How does a small helical protein hold on to a surface that is partly oily and partly charged? The target, a tetratricopeptide repeat protein from Bacillales, presents a largely helical site where aliphatic and aromatic side chains lie among polar ones. A partner has to cover the nonpolar parts without stranding charged groups away from water. Our starting point is a 77-residue minibinder that meets the site with two helices.

Target sequence: MNGEDQIQKAYESILSQDFEKAIEWFEKAIIAEPDNAAYHYKLSITYGRSNKLSNAIEHASIATQLEQENQVYRYHLQVLHARELVDKARRQLSTESEHAERAIFLLKEAIVLDPLTIEAYLILGEAFAFRNDYGRAYQTVMEAVRLEPNHELAKQQAARYQQKMKNRV

Starting binder: QSIEEIKEEIKELKKQLKEKIELLIKLSKKGDANDNSEEIDELFYEIFKIDYKIFKLEKKLGDDEKEEDEDDDDDDQ

A model of the two together, with the target as the first chain:
């Protein structure tokens, strides 16, 4: 069975919403054709869908190394790294306010990697709010509102931060 | 945006998702898969983009249903 037959079975598994089986088929295709960058790229996307971020990054990195001038693969890897930084920052904010500074650093890095990630702006606003910096919290969440004007959570948080700014002045 | 509008959008996106995956399978069966490789990669990415949009809408639907509950108890000192 060649790599294309195994990829076909991966697609059929995705149609059946069996993403674990799809991963198995993509991995078999890679065993048959380990230097096929597109197989690694598709496996990375499928791992990301299954919330297996470390595996997703591993295969996105391999795809990028195999086709270094492929901007699609490089962009995908950047998005995954931004997601990783957001996840780390969220874990930092599950503790006391002293960890807000590290979360802020990670979230600013995530935004550099993927400036369109609404989640990073929302969590960065929360990090500023943990420090009682409601001015920066408001400004940050308003970036999320600018990117997605109909985002209800972002609008609610912006209103909350704005009210807290007024109460402190 | 109403709960019914969200449910209808999810239904339409699921129909599009199924149609695009079936197209992906059809394109991958052609004898000259190399000529279709960019189209297949773009279609694969698009499929998961739609899947993610469905996930966000389903999460929003769950959050909206939670807003019908009472607020948390007050945090008085």
């Amino acid at each position: 069975m060649n790599g294309e037959d195994q990829i076909q079975k991966a697609y059929e598994s995705i149609l059946s919403q069996d993403f674990e089986k799809a991963i198995e088929w993509f991995e078999k295709a890679i065993i048959a054709e380990p230097d096929n960058a597109a197989y690694h790229y598709k496996l990375s996307i499928t791992y990301g869908r299954s919330n297996k971020l470390s595996n997703a990054i591993e295969h996105a990195s391999i795809a990028t190394q195999l086709e270094q001038e492929n901007q699609v693969y490089r962009y995908h890897l950047q998005v995954l790294h931004a997601r990783e930084l957001v996840d780390k920052a969220r874990r930092q904010l599950s503790t006391e306010s002293e960890h807000a500074e590290r979360a802020i650093f990670l979230l600013k890095e995530a935004i550099v990697l993927d400036p369109l990630t609404i989640e990073a702006y929302l969590i960065l606003g929360e990090a500023f709010a943990f420090r009682n910096d409601y001015g920066r919290a408001y400004q940050t969440v308003m970036e999320a509102v600018r990117l997605e004007p109909n985002h209800e959570l972002a609008k609610q948080q912006a209103a909350r931060y704005q009210q807290k700014m007024k109460n402190r002045v | 945006q109403s709960i019914e509008e969200i449910k209808e959008e999810i239904k339409e996106l699921k129909k599009q998702l199924k149609e695009k995956i079936e197209l992906l399978i059809k394109l991958s069966k052609k004898g000259d898969a190399n000529d279709n490789s960019e189209e297949i990669d773009e279609l694969f990415y698009e499929i998961f983009k739609i899947d993610y949009k469905i996930f966000k809408l389903e999460k929003k639907l769950g959050d909206d249903e939670k807003e019908e509950d009472e607020d948390d108890d007050d945090d008085d000192q």

All structures and binding outcomes here are computed predictions, and none has been measured in an assay. Each candidate is compared with the parent sequence, meaning the best design so far.

## Positions 29 and 48

How would you characterise the binding outcome of K29R+F48I? Predicted binding is severely impaired. In the parent sequence, binder Lys29 rests against target Gln8, while binder Phe48 spreads across the target's Ile14, Phe19, Ile45, Thr46 and Arg49. The candidate has no reliable docked arrangement. Isoleucine may be too small to replace the ring, but the two swaps cannot be judged separately.

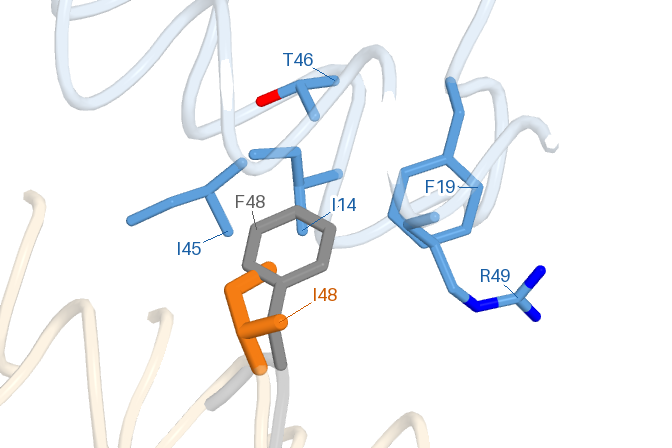
F48I beside target Ile14, Phe19, Ile45, Thr46 and Arg49, with the old side chain gray, the new one orange and the target's residues blue. In every panel, a dashed line is a polar contact in that particular model; the text goes by what most predictions agree on, which may be fewer bonds.

## Positions 28 and 48

Say we engineer S28A+F48P into the binder: gain, loss or no real change? A large predicted loss, with no convincing placement on the target. Alanine lacks the hydroxyl of binder Ser28, a residue that hydrogen-bonds to target Gln8. Proline removes the Phe48 ring and tends to disrupt helices, here the binder's second. Either could contribute.

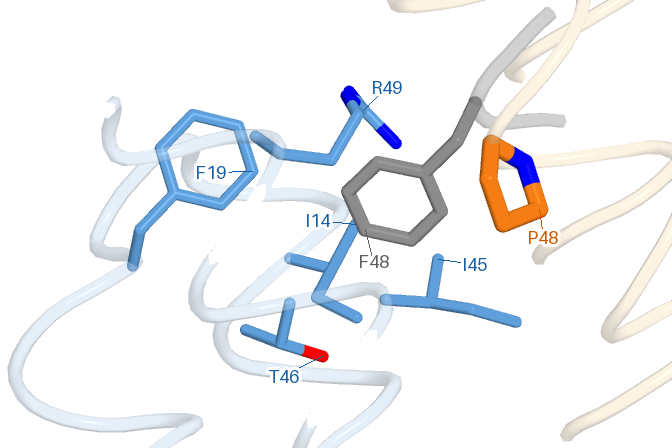
F48P with target Ile14, Phe19, Ile45, Thr46 and Arg49.

## Position 25

Should you prioritize I25M when choosing binders to make? There is no particular reason to, as predicted binding is about the same. Ile25, in the binder's first helix, lies against target Tyr11, Glu12 and Leu15. Methionine keeps Tyr11 and Glu12 and adds a backbone hydrogen bond to target Gln8, but both it and binder Glu22 lose touch with Leu15. These changes may roughly cancel, and the parent sequence stays.

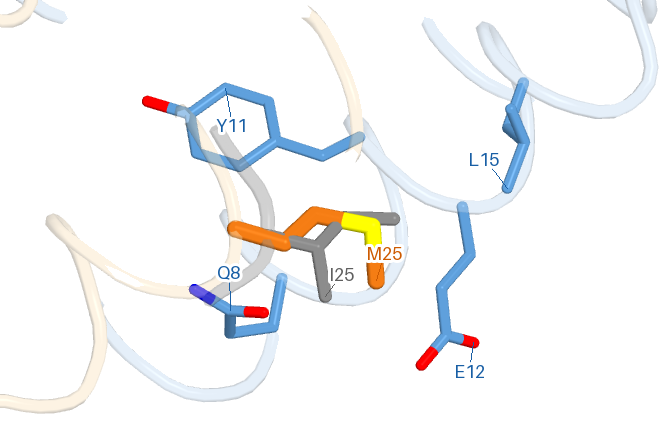
I25M with target Gln8, Tyr11, Glu12 and Leu15.

## Positions 25 and 45

What does I25M+Y45M do to the strength of the complex? It is predicted to weaken it greatly. Binder Met25 behaves as before. Binder Tyr45 only grazes target Tyr41 and Ile45, whereas methionine settles against both. Since I25M alone is neutral, adding Y45M appears harmful in this background, though the contacts do not explain why.

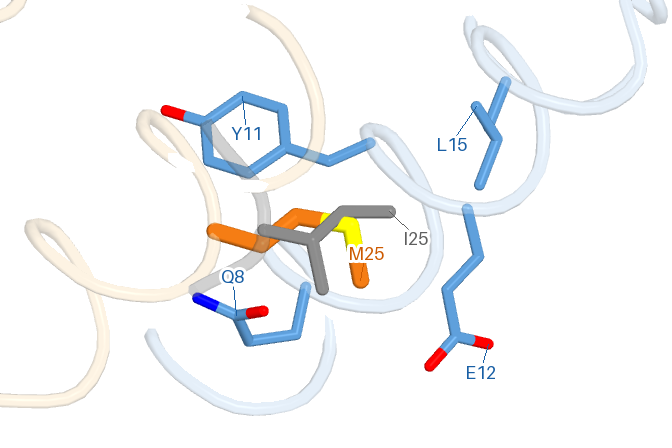
I25M, from the paired swap, with target Gln8, Tyr11, Glu12 and Leu15.

## Positions 44 and 45

What is the predicted binding consequence of F44Y+Y45W? Decline, and a steep one. Binder Phe44 nestles among the target's Tyr11, Ile14, Phe26, Lys42 and Ile45. Tyrosine adds a hydroxyl in these mostly nonpolar surroundings, and tryptophan adds bulk next door. No dependable complex emerges, and the pair does not tell us which swap matters.

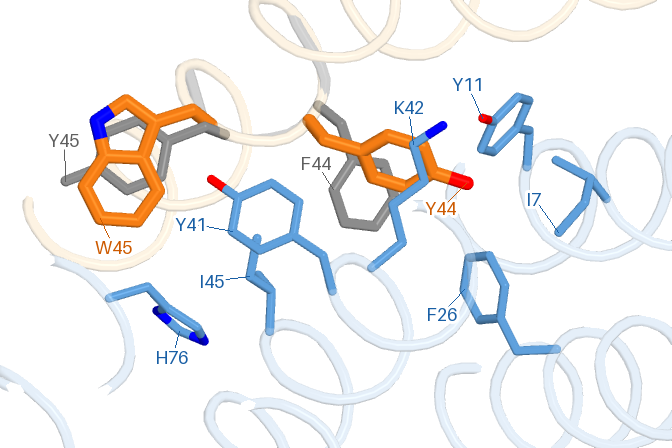
F44Y+Y45W laid onto the parent sequence's pose, with target Ile7, Tyr11, Phe26, Tyr41, Lys42, Ile45 and His76.

## Position 28

Is S28Q likely to reinforce the interaction? No, it is predicted to undermine it badly. Binder Ser28 hydrogen-bonds to target Gln8 and leans on target Tyr11. Glutamine hydrogen-bonds to Tyr11 instead and reaches target Ile7, while binder Glu22 leaves target Leu15. The longer side chain may sit awkwardly here, despite finding new partners.

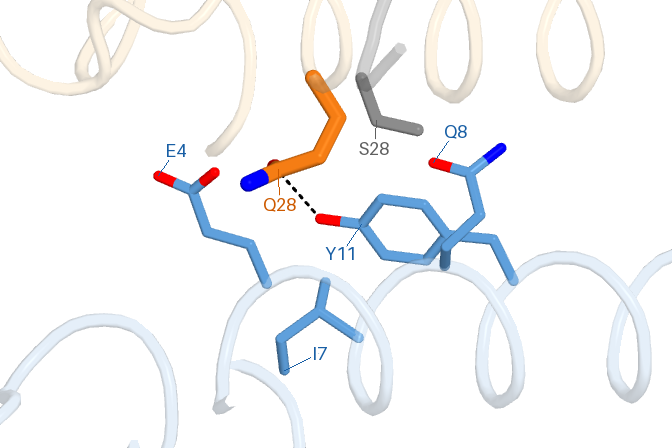
S28Q with target Glu4, Ile7, Gln8 and Tyr11.

## Position 24

How does binding fare with L24F? The model predicts severe impairment. Binder Leu24 lies against target Tyr11, and with phenylalanine the binder has no well-defined position on the target. Pairing two aromatic rings can be favorable, but this space may not accommodate a larger, stiffer side chain.

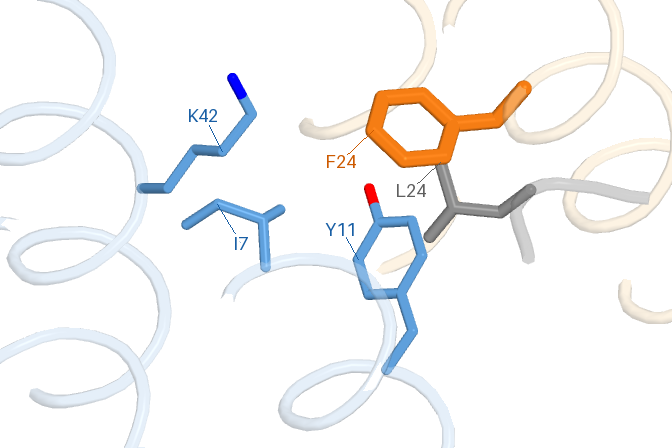
L24F with target Ile7, Tyr11 and Lys42.

## Position 28 again

Suppose we introduce S28D: does binding gain, lose or hold steady? It is predicted to gain. Binder Asp28 trades serine's hydrogen bond to target Gln8 for one to target Tyr11, still rests on that ring, and forms a salt bridge with target Lys42. Glutamine also bonds to Tyr11, so aspartate's charge and shorter reach probably make the difference.

The neighbors adjust too. Binder Asp41 gives up its own salt bridge to Lys42, and binder Glu22 leaves target Leu15. Binder Ile25 loses target Glu12 but gains a backbone hydrogen bond to Gln8. S28D is carried forward into the parent sequence.

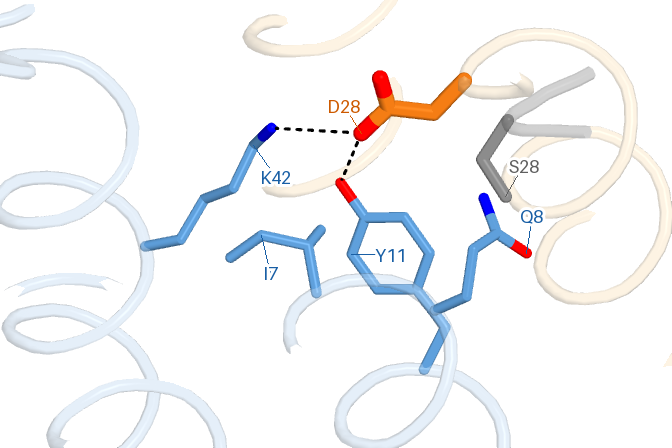
S28D with target Ile7, Gln8, Tyr11 and Lys42.

## Position 48

Does F48H deserve priority? No, predicted binding falls sharply. Histidine keeps the contacts of binder Phe48 with target Phe19, Ile45 and Arg49, but loses target Ile14 and Thr46. Binder Asp51 now touches Phe19, evidently without compensating. A smaller, more polar ring seems to cover this nonpolar patch poorly.

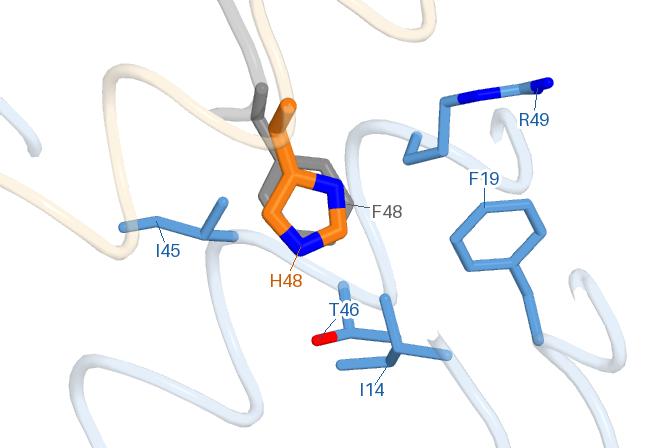
F48H with target Ile14, Phe19, Ile45, Thr46 and Arg49.

## Position 30

What happens to the strength of the complex with K30E? It is predicted to weaken. Binder Lys30 touches target Glu4, whereas glutamate finds no lasting partner. Binder Asp28 also loses its bonds to target Tyr11 and Lys42, bonding to Gln8 instead and approaching the like-charged Glu4. Binder Ile25 regains target Glu12, but the charge reversal appears to unsettle a useful polar network.

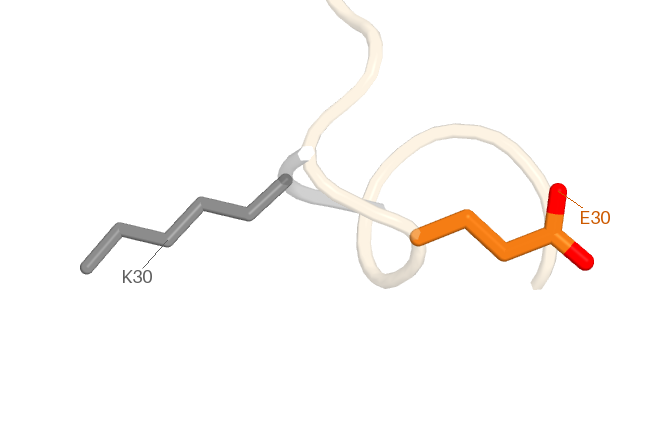
K30E with the old binder laid onto the new pose, where no target residue is close enough to be drawn.

## Positions 18 and 24

Which word sums up predicted binding for K18Q+L24G? Decline, by a wide margin. Binder Gln18 touches target Leu15 just as lysine does, but Gly24 scarcely reaches target Tyr11. Along the same helix, Ile21 picks up target Tyr11, Asp28 picks up target Ile7, and Ile25 rests on target Gln8 without its hydrogen bond. Glycine is the likelier cause, since it removes packing and loosens helices, but neither swap is tested alone.

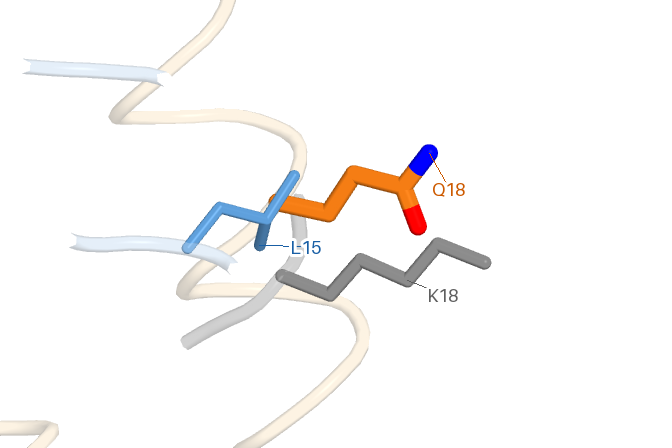
K18Q with target Leu15.

## Positions 30 and 41

Would K30R+D41E reinforce the interaction? No, it is expected to undermine it severely. In the parent sequence, binder Lys30 touches target Glu4, and binder Asp41 lies against target Tyr41 and Tyr73, hydrogen-bonding to the latter. Both swaps preserve charge, yet the candidate cannot be docked with confidence. Side-chain length or shape may matter at either position.

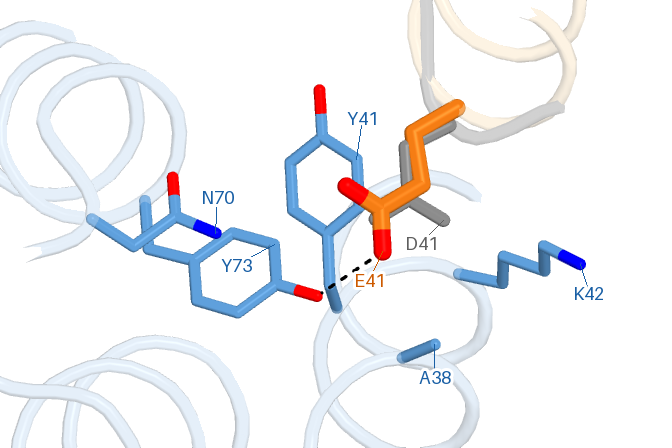
D41E with target Ala38, Tyr41, Lys42, Asn70 and Tyr73.

## Position 44

How would you describe the outcome of F44Y alone? Predicted binding is heavily impaired, and again no trustworthy complex forms. This time the added hydroxyl is the only difference. The pocket that target Tyr11, Ile14, Phe26, Lys42 and Ile45 make around binder Phe44 probably lacks either room or a bonding partner for it.

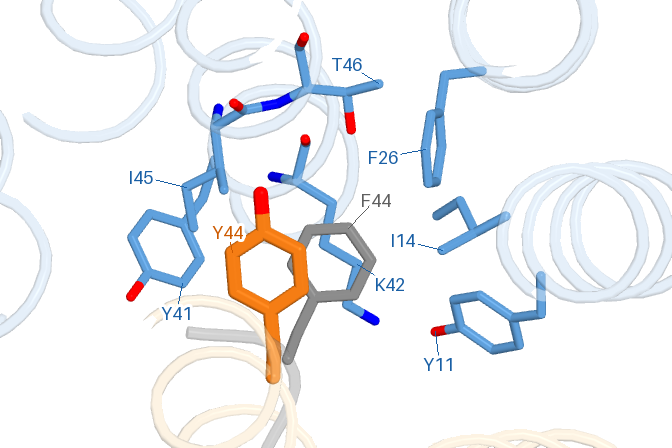
F44Y laid onto the parent sequence's pose, with target Tyr11, Ile14, Phe26, Tyr41, Lys42, Ile45 and Thr46.

## Positions 37 and 45

Say we build in S37K+Y45M: gain, loss or little change? A predicted gain. Binder Ser37 has no stable target contact, but lysine reaches out to form a salt bridge with Glu67, in a target loop, and a hydrogen bond with target Tyr73. Binder Tyr45 touches only target Ile45 in this parent sequence, while methionine also meets target Tyr41 and His76.

Y45M accompanied a large predicted loss earlier, so its effect may depend on context, or lysine may outweigh a cost. Neither swap can take the credit alone, and both join the parent sequence.

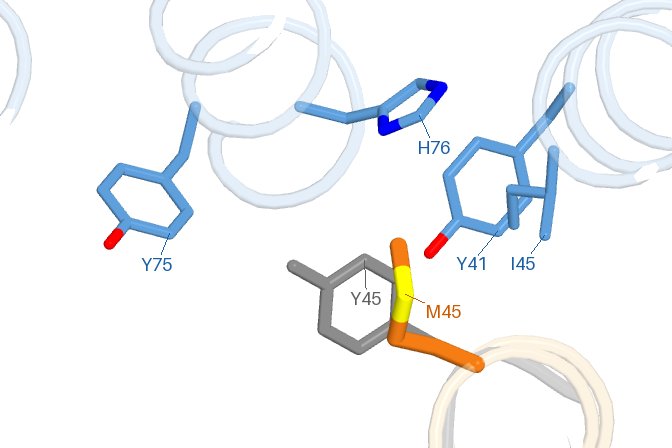
Y45M with target Tyr41, Ile45, Tyr75 and His76.

## Positions 39 and 70

Is E39D+E70L worth prioritizing? Not especially, since predicted binding hardly changes. Neither binder position engages the target consistently before or after, which probably explains why shortening one acid and making the other nonpolar matters so little. The parent sequence is kept.

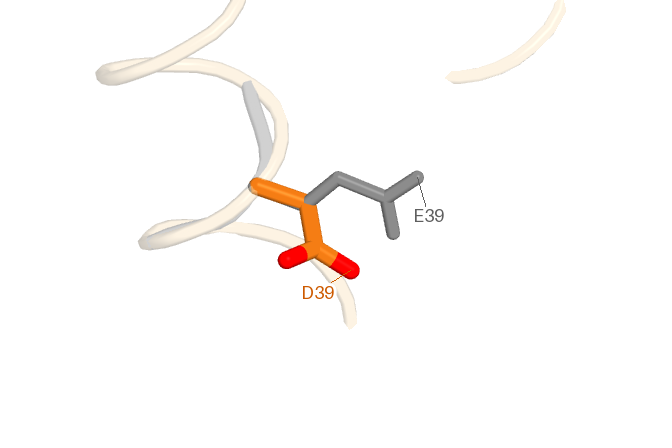
E39D, with no target residue close enough to be drawn.

## Position 48 again

What does F48A do to the complex? It greatly weakens predicted binding. Of the broad target patch that binder Phe48 covers, alanine only brushes Ile45. Binder Asp51 touches target Phe19, as it does in the histidine candidate. Together, these single swaps suggest that the position needs a large nonpolar surface.

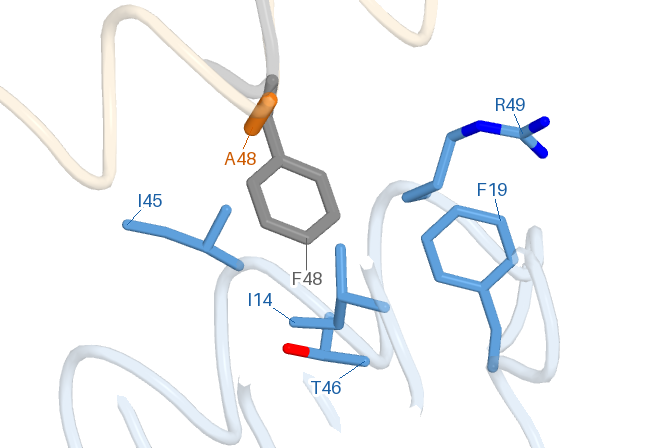
F48A with target Ile14, Phe19, Ile45, Thr46 and Arg49.

## What the target wants

The best design carries S28D+S37K+Y45M. It has a confidently modelled interface and is predicted to bind better than the starting binder.

Final sequence: QSIEEIKEEIKELKKQLKEKIELLIKLDKKGDANDNKEEIDELFMEIFKIDYKIFKLEKKLGDDEKEEDEDDDDDDQ

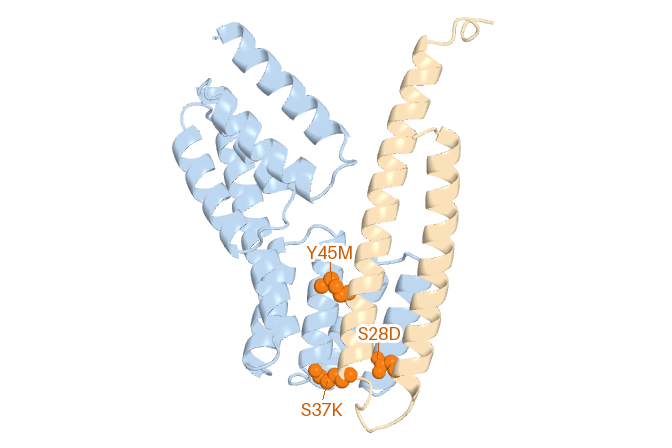
The whole final complex, with the target pale blue, the binder pale orange and the side chains that differ from the start as orange spheres.

The predictions favor a nonpolar core built on binder Phe44 and Phe48, covering the target's Ile14, Phe26, Ile45 and Phe19. Beside them, binder Ile21, Leu24 and Ile25 supply aliphatic packing along target Tyr11, Ile14 and Leu15. Methionine is tolerated at binder position 25, while its value at position 45 remains uncertain.

Around that core, the predictions favor complementary charges: binder Asp28 with target Lys42, binder Lys37 with target Glu67, and binder Asp51 with target Arg49. Only the first is supported by a single swap. Binder Asp41 adds a hydrogen bond to target Tyr73.

On the binder, the predictions argue against a hydroxyl on the ring at 44, a smaller or more polar residue at 48, phenylalanine at 24, glutamine at 28 and glutamate at 30. Glycine or proline in the contacting helices also looks risky, although each appears only in a paired swap.